The target is an acyl-CoA thioesterase, possibly one domain of the full protein.

Target sequence: MIEPEQIVERRTEIVFPNDANHHGTLFGGKALAMMDIVAGIAAARAFRRTFVTASMDRIDFRAPIKVGEFAETIARIAKVGRTSVTLEVELWAENPANGERRLATVGTFVMVAVDKDGHPTPLR

Starting binder, a 77-residue minibinder: MKVREITKQEALDILNNVAYVSPEPVRMLHTKKYPFSLTWKEDGERVAVAADKDGVREYSGEAAEEIAAELEELDNE

Predicted complex (target, then binder):
């Protein structure tokens, strides 16, 4: 689990009906998209480069997030390579009535810095 | 009955419902041989979906155990 001092980016959203299936729970694909955005922002802020997502891997969907709940995405930098940044990303569900939180999804995102032609470029 | 071909849309529908049809965590892996895969358990039994160069398939029973083991091995490479 990500410790508070490791967090380099966070974003909170409310789950709306348009983002949920007929069971009233957040689409798995939307959860991935939310996590990807935060990973991309984290990498861009840390290195001031343009990044693309090279991989989303080891994604564990552990619990649903319901319509009307708060979904908070947090990220930490796990590894810095020559052209890439590896982010560990967690998506947390929060009950707005009482503030109780649960870990909904975890995953690993590899972001690659690219030049204006889309080719990988060294971070330094 | 251990392996059946499914459509890409069926696989996307599974992804969009994964945490809500399984009481246990659903794992998504990306490997060179299987660019997309999901593995989970239903009632203690392994289930998997995996895409390869030949299509997308749903795996159950012994076939699901075999592909889940292969996916973990490939992910460690």
């Amino acid at each position: 689990m990500i410790e508070p001092e490791q967090i380099v980016e966070r974003r909170t959203e409310i789950v709306f009906p348009n983002d949920a299936n007929h069971h009233g729970t957040l689409f798995g694909g939307k959860a991935l998209a939310m996590m990807d955005i935060v990973a991309g922002i984290a990498a861009a802020r840390a290195f001031r480069r343009t990044f693309v997502t090279a991989s989303m891997d080891r994604i564990d969907f552990r619990a649903p997030i319901k319509v009307g709940e708060f979904a908070e995405t947090i990220a930490r930098i796990a590894k810095v390579g020559r052209t890439s940044v590896t982010l560990e990303v967690e998506l947390w569900a929060e009950n707005p009535a009482n503030g109780e939180r649960r870990l909904a999804t975890v995953g690993t995102f590899v972001m690659v810095a690219v030049d204006k032609d889309g080719h990988p470029t060294p971070l330094r | 009955m251990k392996v059946r071909e499914i459509t890409k849309q069926e696989a996307l529908d599974i992804l969009n419902n994964v945490a809500y049809v399984s009481p246990e965590p659903v794992r998504m892996l990306h490997t060179k041989k299987y660019p997309f895969s999901l593995t989970w358990k239903e009632d203690g039994e392994r289930v998997a979906v995996a895409a390869d160069k030949d299509g997308v398939r749903e795996y159950s029973g012994e076939a699901a155990e075999e592909i889940a083991a292969e996916l973990e091995e490939l992910d460690n490479e």

Nothing here has been measured at the bench: the structures are computed, and so is every effect on binding.

## Trial 1: M28F

Q: Binder residue 28 sits in the second strand. The candidate carries M28F, swapping a flexible sulfur-containing side chain for an aromatic ring. What happens to predicted binding?

A: Computed binding stays about level, so the best design so far is still the starting design. Met28 packs against the target's Leu32 and Ile59, and its backbone pairs with that of Ile59. Phe28 keeps all of this and adds the target's Met56. Both side chains are large and hydrophobic, which probably explains why the exchange is close to neutral.

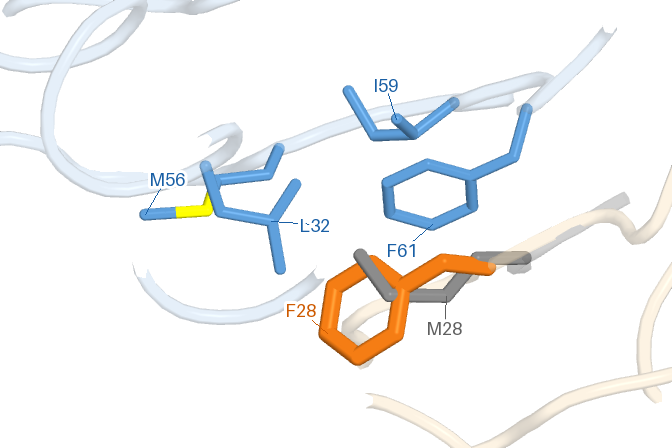
M28F in close-up, with the old side chain in gray, the new one in orange and the target's Leu32, Met56, Ile59 and Phe61 in blue. Each close-up shows one of several predicted models, with close polar atoms joined by dashes; the text counts only contacts that most of the models share.

## Trial 2: P25A and H30K

Q: Two loop positions of the binder, one on either side of the second strand, change together: P25A and H30K. Does the pair help or hurt?

A: The predicted effect is strongly negative, and neither change is kept. In the best design so far, Pro25 packs on the target's Arg62, while His30 makes only slight contact with Met56 and Asp57 of the target. The candidate's modelled complex is too uncertain for its contacts to be read. The loss therefore can't be traced to a particular contact, or assigned to one of the two changes.

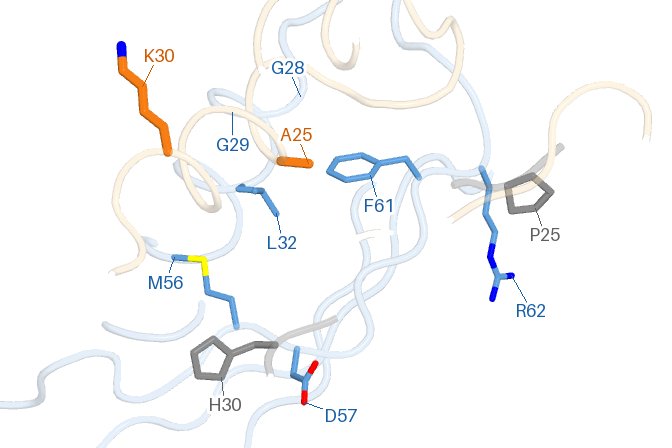
P25A and H30K in close-up, the variant laid onto the earlier design's pose, with the target's Gly28, Gly29, Leu32, Met56, Asp57, Phe61 and Arg62.

## Trial 3: D75N

Q: Residue 75 lies in the binder's second helix. D75N removes its negative charge but barely alters its size. How much does that charge matter?

A: Very little, by this prediction: computed binding is about the same, and the best design so far is unchanged. Asp75 forms a salt bridge with the target's Arg58, but it also sits near the target's Asp57, which carries the same negative charge. Asn75 touches both only lightly. Perhaps the lost attraction and the relieved repulsion roughly cancel.

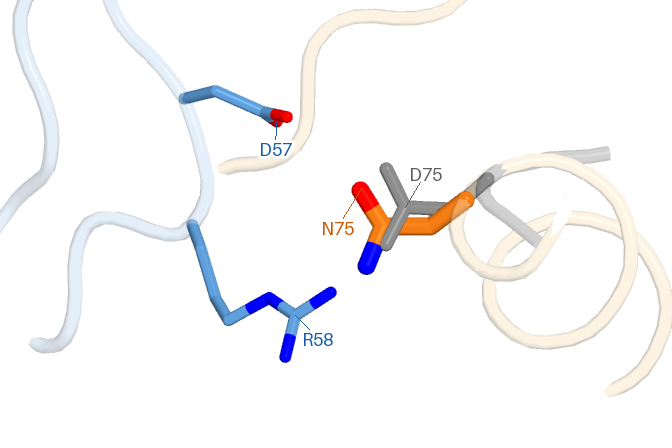
D75N in close-up, with the target's Asp57 and Arg58.

## Trial 4: H30S and I67L

Q: This candidate combines H30S, in the loop after the second strand, with I67L, in the second helix. Where does computed binding go?

A: It goes up, and both changes carry forward into the new best design so far. His30 has only slight contact with the target's Met56 and Asp57, whereas the backbone of Ser30 hydrogen-bonds to Asp57. Residue 67 has no steady contact with the target before or after. The new hydrogen bond is a plausible source of the gain, but the two changes arrive together, so their shares remain unknown.

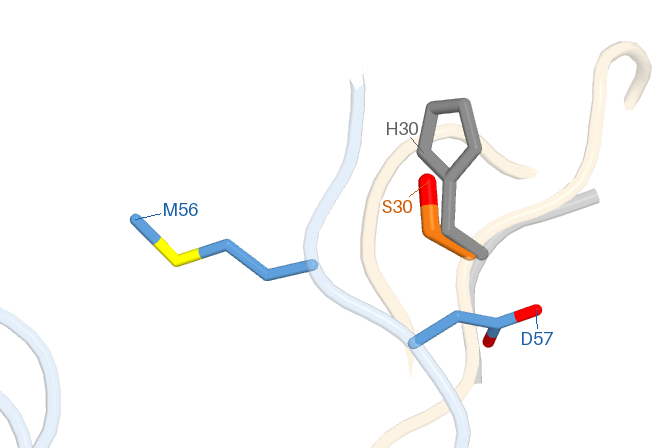
H30S in close-up, with the target's Met56 and Asp57.

## Trial 5: V26I

Q: Val26 is in the binder's second strand. V26I adds a single carbon to its side chain. Is the extra bulk useful here?

A: The predicted effect is negative, so Val26 stays. Val26 packs on the target's Phe61 and pairs with it backbone to backbone, and Ile26 does both as well. The listed contacts therefore don't explain the drop. One possibility is that the larger side chain fits less comfortably.

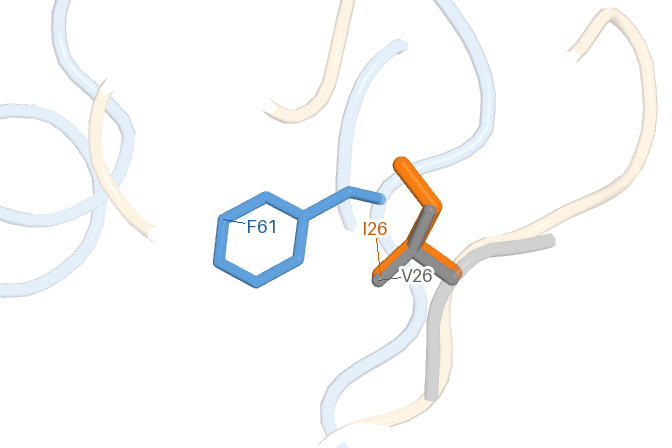
V26I in close-up, with the target's Phe61.

## Trial 6: M28K

Q: Position 28 in the second strand is changed again, this time by M28K, which puts a positive charge at the end of a long chain. Can lysine stand in for methionine?

A: Not well, according to the model: computed binding goes down and Met28 is retained. Lys28 still packs on the target's Leu32 and Ile59, keeps the backbone pairing with Arg58 and Ile59, and gains a side-chain hydrogen bond to the backbone of Met56. Even so, the candidate falls behind. A likely reason is the cost of placing a charged group among hydrophobic neighbors.

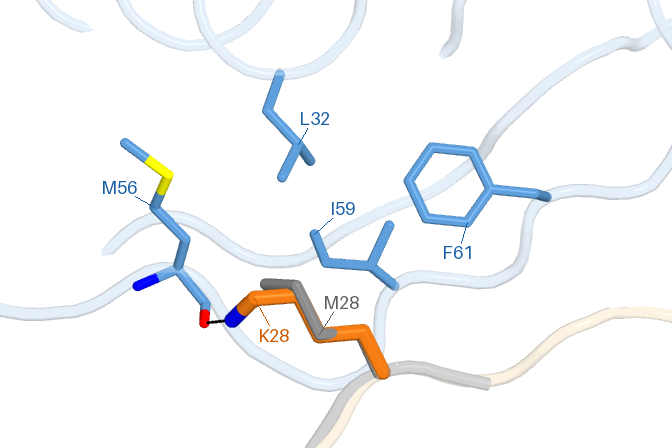
M28K in close-up, with the target's Leu32, Met56, Ile59 and Phe61.

## Trial 7: L15F

Q: Leu15 belongs to the binder's first helix. L15F replaces it with a larger, aromatic side chain. Does more surface bring more binding?

A: No, computed binding goes down, and Leu15 stays in the best design so far. Leu15 packs on the target's Gly28 and Phe61; Phe15 reaches those two plus Gly29 and Leu32. Meanwhile, the neighboring binder residues lose contacts: Asn16 its backbone hydrogen bond to Asn21, Val18 its packing on Phe61, and Ala19 its packing on Pro64. The bulkier ring may gain its own contacts at its neighbors' expense.

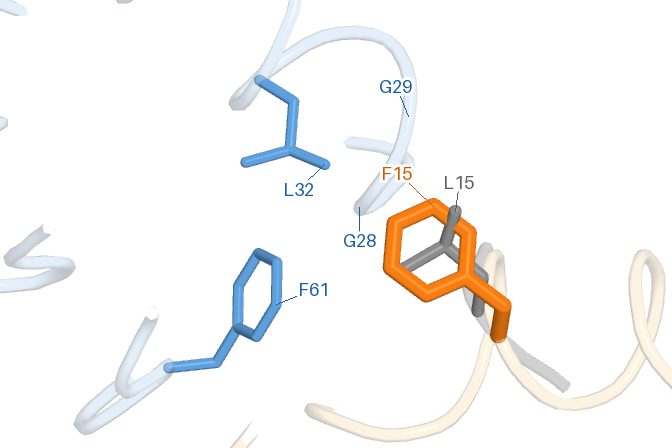
L15F in close-up, with the target's Gly28, Gly29, Leu32 and Phe61.

## Trial 8: M28I and L29F

Q: Two adjacent residues of the second strand change at once, M28I and L29F. Both positions stay hydrophobic, but the shapes differ. What does the model predict?

A: A large loss, and neither change is taken up. In the best design so far, Met28 packs on the target's Leu32 and Ile59 and pairs through its backbone with Arg58 and Ile59, while Leu29 packs on Arg58. No dependable arrangement emerges for the candidate, so its contacts offer no explanation. Nor can the loss be divided between the two changes.

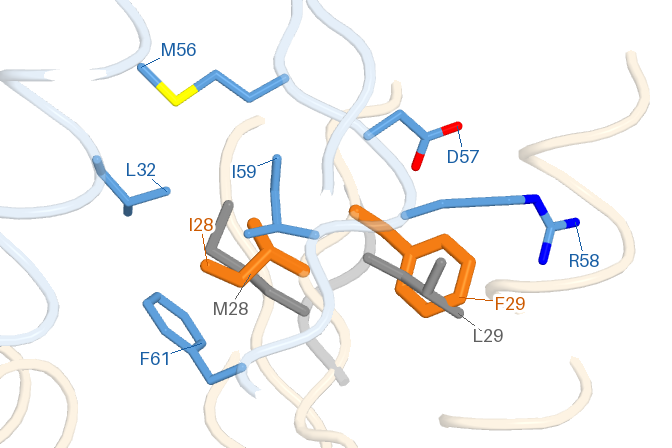
M28I and L29F in close-up, with the target's Leu32, Met56, Asp57, Arg58, Ile59 and Phe61.

## Trial 9: V26N

Q: V26N puts a polar side chain at position 26 in the second strand. Does the site accept it?

A: Computed binding goes down, and the best design so far keeps its valine. Asn26 retains both the packing on the target's Phe61 and the backbone pairing with it. Elsewhere, binder residue Asn17 loses its hydrogen bond to the target's Asn21, and contact with Pro64 passes from Ala19 to Tyr20. A polar group against an aromatic ring is probably a poorer match than a hydrophobic one.

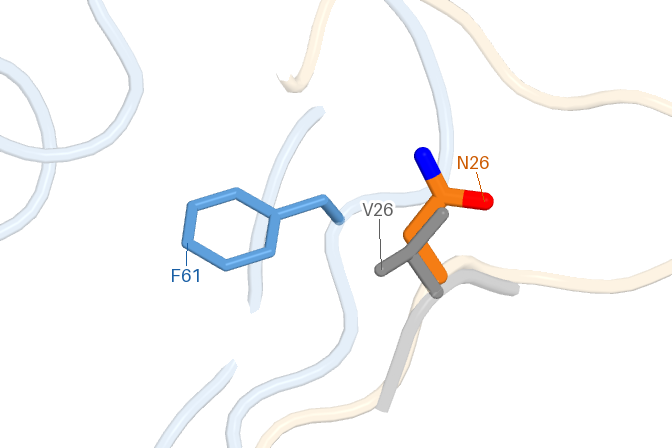
V26N in close-up, with the target's Phe61.

## Trial 10: D75E

Q: In the second helix, D75E keeps the negative charge and lengthens the side chain. Does the longer acid make a difference?

A: Hardly any: the predicted effect is close to nil, and Asp75 remains. Asp75 has its salt bridge with the target's Arg58 and the nearby like charge of Asp57. Glu75 only grazes Arg58, so the salt bridge is gone, yet computed binding holds. This contact seems to contribute little overall.

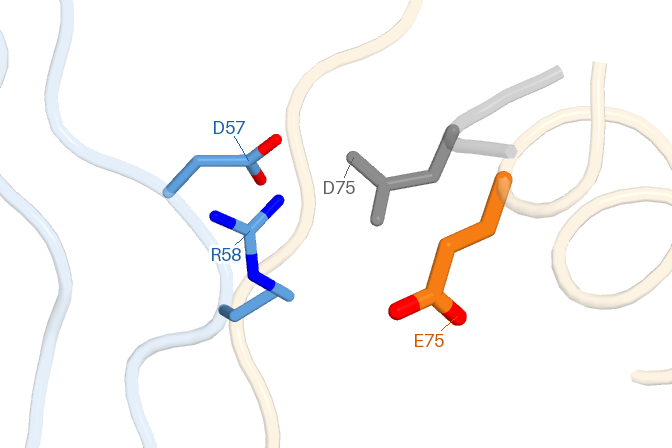
D75E in close-up, with the target's Asp57 and Arg58.

## Trial 11: V26Y

Q: V26Y brings a large aromatic side chain to position 26, close to an aromatic residue of the target. Is this a better partner than valine?

A: The prediction says no: computed binding goes down, and the change is dropped. Tyr26 still packs on the target's Phe61 and keeps the backbone pairing. Binder residue Tyr20 even gains packing on Arg62, Ala63 and Pro64, while Ala19 loses Pro64. Contacts alone don't account for the result, though the sheer size of tyrosine may be a burden here.

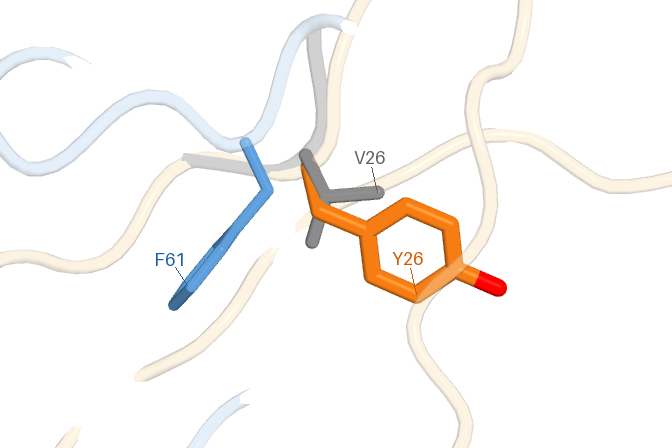
V26Y in close-up, with the target's Phe61.

## Trial 12: N17Q

Q: Asn17 lies in the loop after the first helix. N17Q keeps the amide group but sets it on a longer chain. Is the exchange tolerated?

A: It is; computed binding barely moves, and the best design so far stands. Asn17 hydrogen-bonds to the target's Asn21, whereas Gln17 makes only light contact with Asn21 and His22. Two neighboring contacts go as well: the backbone hydrogen bond from Asn16 to Asn21, and the packing of Ala19 on Pro64. These polar contacts at the edge appear to carry little weight in the prediction.

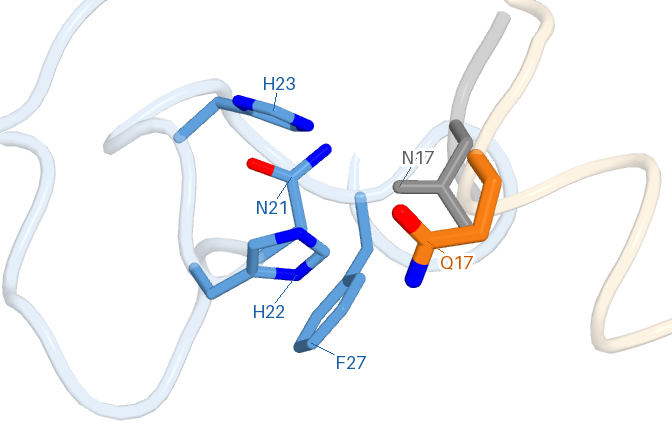
N17Q in close-up, with the target's Asn21, His22, His23 and Phe27.

## Trial 13: S30Y

Q: Position 30, in the loop after the second strand, now holds serine. S30Y replaces it with a bulky aromatic residue. What follows?

A: Computed binding goes down, so Ser30 stays. The backbone of Ser30 hydrogen-bonds to the target's Asp57. With Tyr30 that bond is missing, and only slight contact with Ser55, Met56 and Asp57 takes its place. The likely lesson is that a large side chain disturbs a spot where the backbone does the useful work.

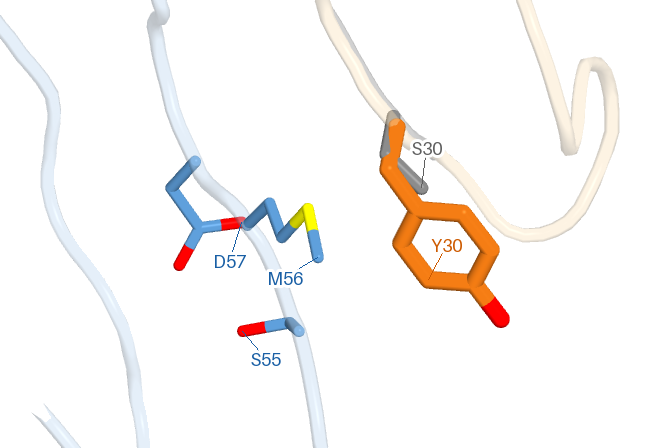
S30Y in close-up, with the target's Ser55, Met56 and Asp57.

## Trial 14: R27L and D75N

Q: Two charges leave the binder together: R27L in the second strand and D75N in the second helix. Can the interface spare both?

A: The predicted effect is negative, and both original residues remain. Arg27 makes a salt bridge with the target's Asp60, though it also sits near the like charge of Arg58. Leu27 packs on Arg58 instead, and the bridge to Asp60 is lost. Asn75 has only slight contact with Arg58, and Ser30 loses its backbone hydrogen bond to Asp57. Because D75N alone is roughly neutral in an earlier background, suspicion falls on R27L, but this pair doesn't prove it.

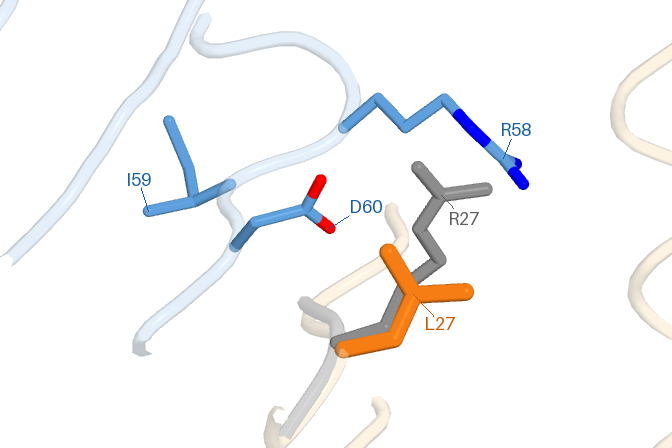
R27L in close-up, with the target's Arg58, Ile59 and Asp60.

## Trial 15: V21G

Q: Val21 sits in a binder loop with no steady contact with the target. V21G strips away its side chain. Does anything change?

A: Computed binding goes up, and V21G joins the best design so far. Gly21 itself only brushes the target's Thr25, but the contacts around it shift. Asn16 trades its backbone hydrogen bond to Asn21 for backbone pairing with Gly28, Ala19 moves from Pro64 to Phe61, Tyr20 gains Leu26, and Val18 loses Phe61. With gains and losses mixed, the contacts don't settle the cause; glycine's flexibility may let the loop sit better.

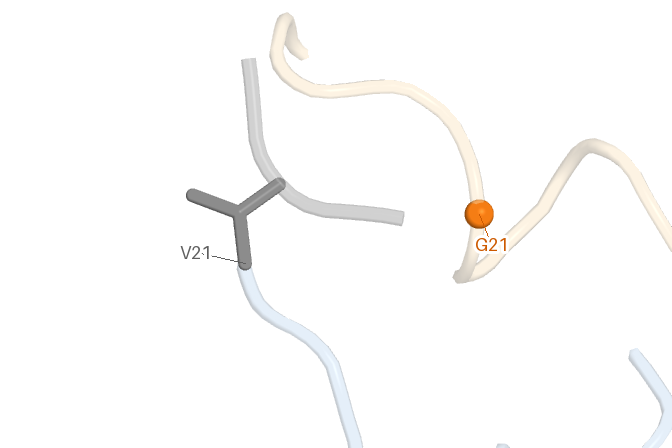
V21G in close-up, with the old binder laid onto the new pose and no target residue near enough to be drawn.

## Trial 16: M28L

Q: M28L exchanges one hydrophobic side chain in the second strand for another that is shorter and branched. Are the two interchangeable?

A: Not in this prediction: computed binding goes down, and Met28 is kept. Met28 packs on the target's Leu32, Met56 and Ile59 and pairs through its backbone with Arg58 and Ile59. Leu28 holds on to Ile59 alone, in both packing and pairing. The shorter side chain probably reaches too little of the hydrophobic patch.

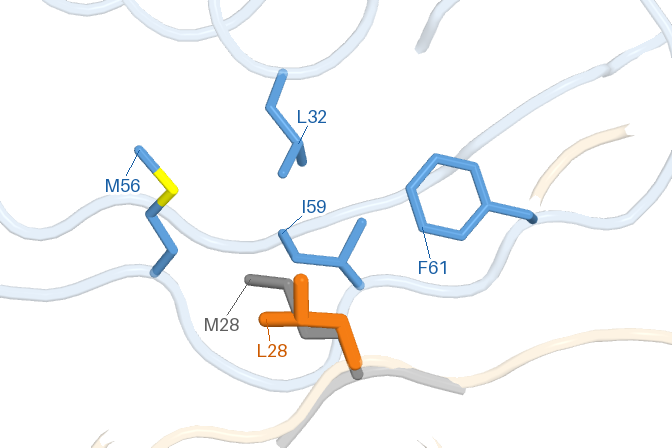
M28L in close-up, with the target's Leu32, Met56, Ile59 and Phe61.

## Trial 17: R27D

Q: R27D reverses the charge at position 27 in the second strand, from positive to negative. How does the target respond?

A: The predicted effect is strongly negative, and Arg27 stays. Arg27 forms a salt bridge with the target's Asp60. Asp27 places a second negative charge beside it, so attraction very likely turns into repulsion. Met28 also loses its backbone pairing with Arg58.

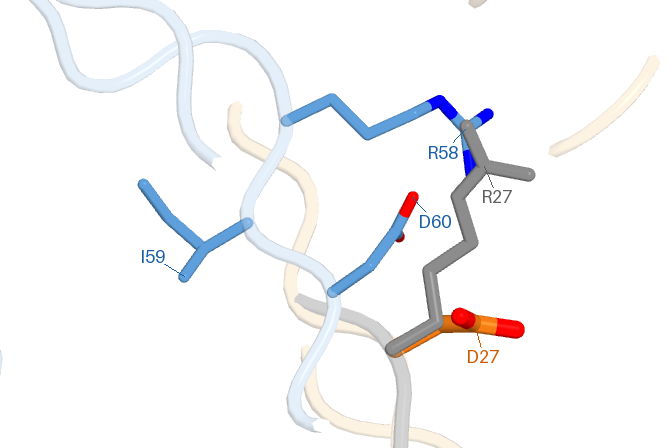
R27D in close-up, with the target's Arg58, Ile59 and Asp60.

## Trial 18: V18L

Q: Residue 18 is in the loop after the first helix. V18L makes its hydrophobic side chain slightly longer. Does that matter?

A: Yes, a great deal: computed binding goes up sharply, and the candidate becomes the best design so far. Val18 has no steady contact with the target here, while Leu18 packs on Phe61. Leu15 also gains packing on Gly29 and Leu32 and backbone pairing with Gly28, although Ala19 loses Phe61 and Tyr20 loses Leu26. The longer side chain probably fills hydrophobic space that valine leaves open.

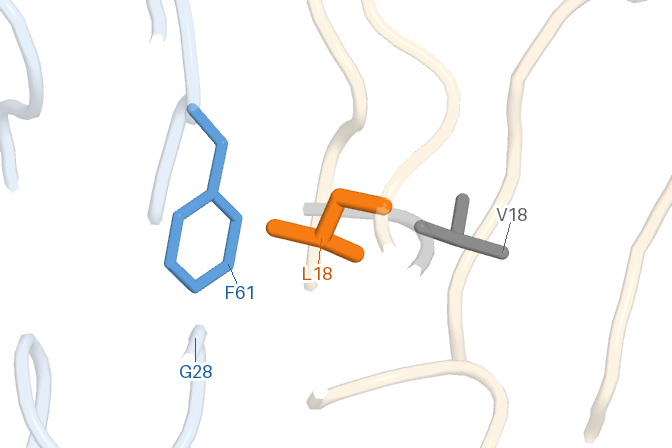
V18L in close-up, with the target's Gly28 and Phe61.

## Trial 19: L15I and L18A

Q: L15I reshapes a hydrophobic side chain in the first helix, and L18A trims another in the loop that follows. What becomes of the interface?

A: Computed binding drops sharply, and both leucines stay. Leu15 packs on the target's Gly28, Gly29, Leu32 and Phe61, and Leu18 packs on Phe61. The candidate yields no trustworthy arrangement to compare. Losing hydrophobic surface at position 18 may contribute, but the two effects can't be separated.

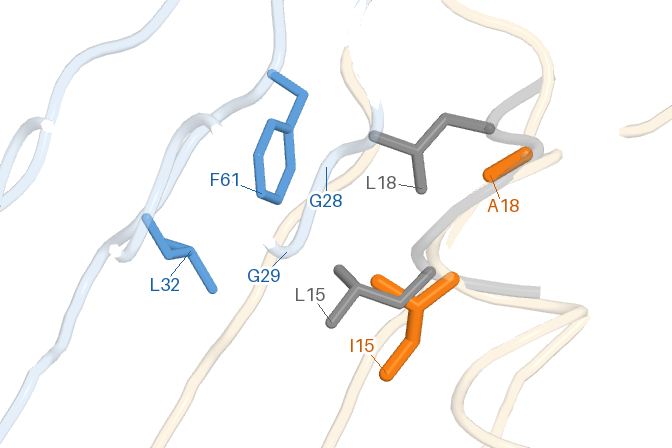
L15I and L18A in close-up, with the target's Gly28, Gly29, Leu32 and Phe61.

## The best design overall

The overall best is the candidate from trial 18, which carries H30S, I67L, V21G and V18L. Its computed binding is far better than that of the starting design.

Best binder: MKVREITKQEALDILNNLAYGSPEPVRMLSTKKYPFSLTWKEDGERVAVAADKDGVREYSGEAAEELAAELEELDNE

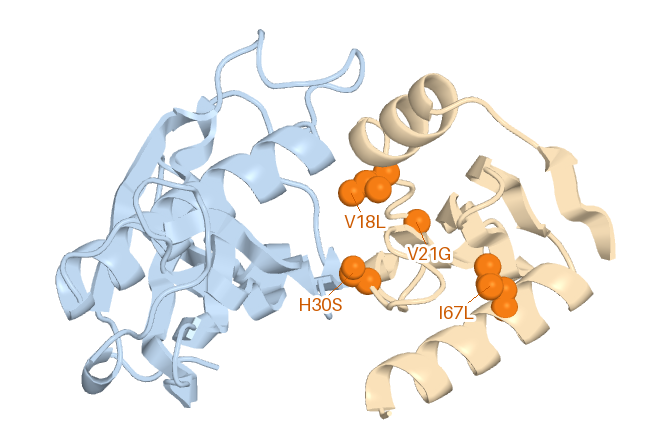
The whole complex, with the target in pale blue, the binder in pale orange and the side chains that differ from the start as orange spheres.

## What this target wants from a binder

The predictions favor a hydrophobic core around the target's Gly28, Gly29, Leu32, Met56, Ile59 and Phe61. Leucine suits binder positions 15 and 18; phenylalanine at 15 is predicted to be worse. Position 28 wants a long hydrophobic side chain: methionine serves, phenylalanine is about equal, and leucine and lysine both lose ground. At position 26, valine outperforms isoleucine, asparagine and tyrosine, even though all of them keep the contacts with Phe61.

Charge matters most at position 27, where arginine faces the target's Asp60 and an acidic residue is best avoided. At position 75, the salt bridge to Arg58 looks dispensable, since asparagine and glutamate each do about as well as aspartate. Asparagine 17 can likewise become glutamine at little predicted cost.

In the loops, small residues do well. Serine at 30 goes with a backbone hydrogen bond to Asp57 and is favored over tyrosine, though its gain over histidine comes alongside I67L. Glycine at 21 is favored over valine for reasons the contacts leave open. Proline 25 and leucine 29 are sensibly left alone, as each has been changed only within a pair that fares far worse.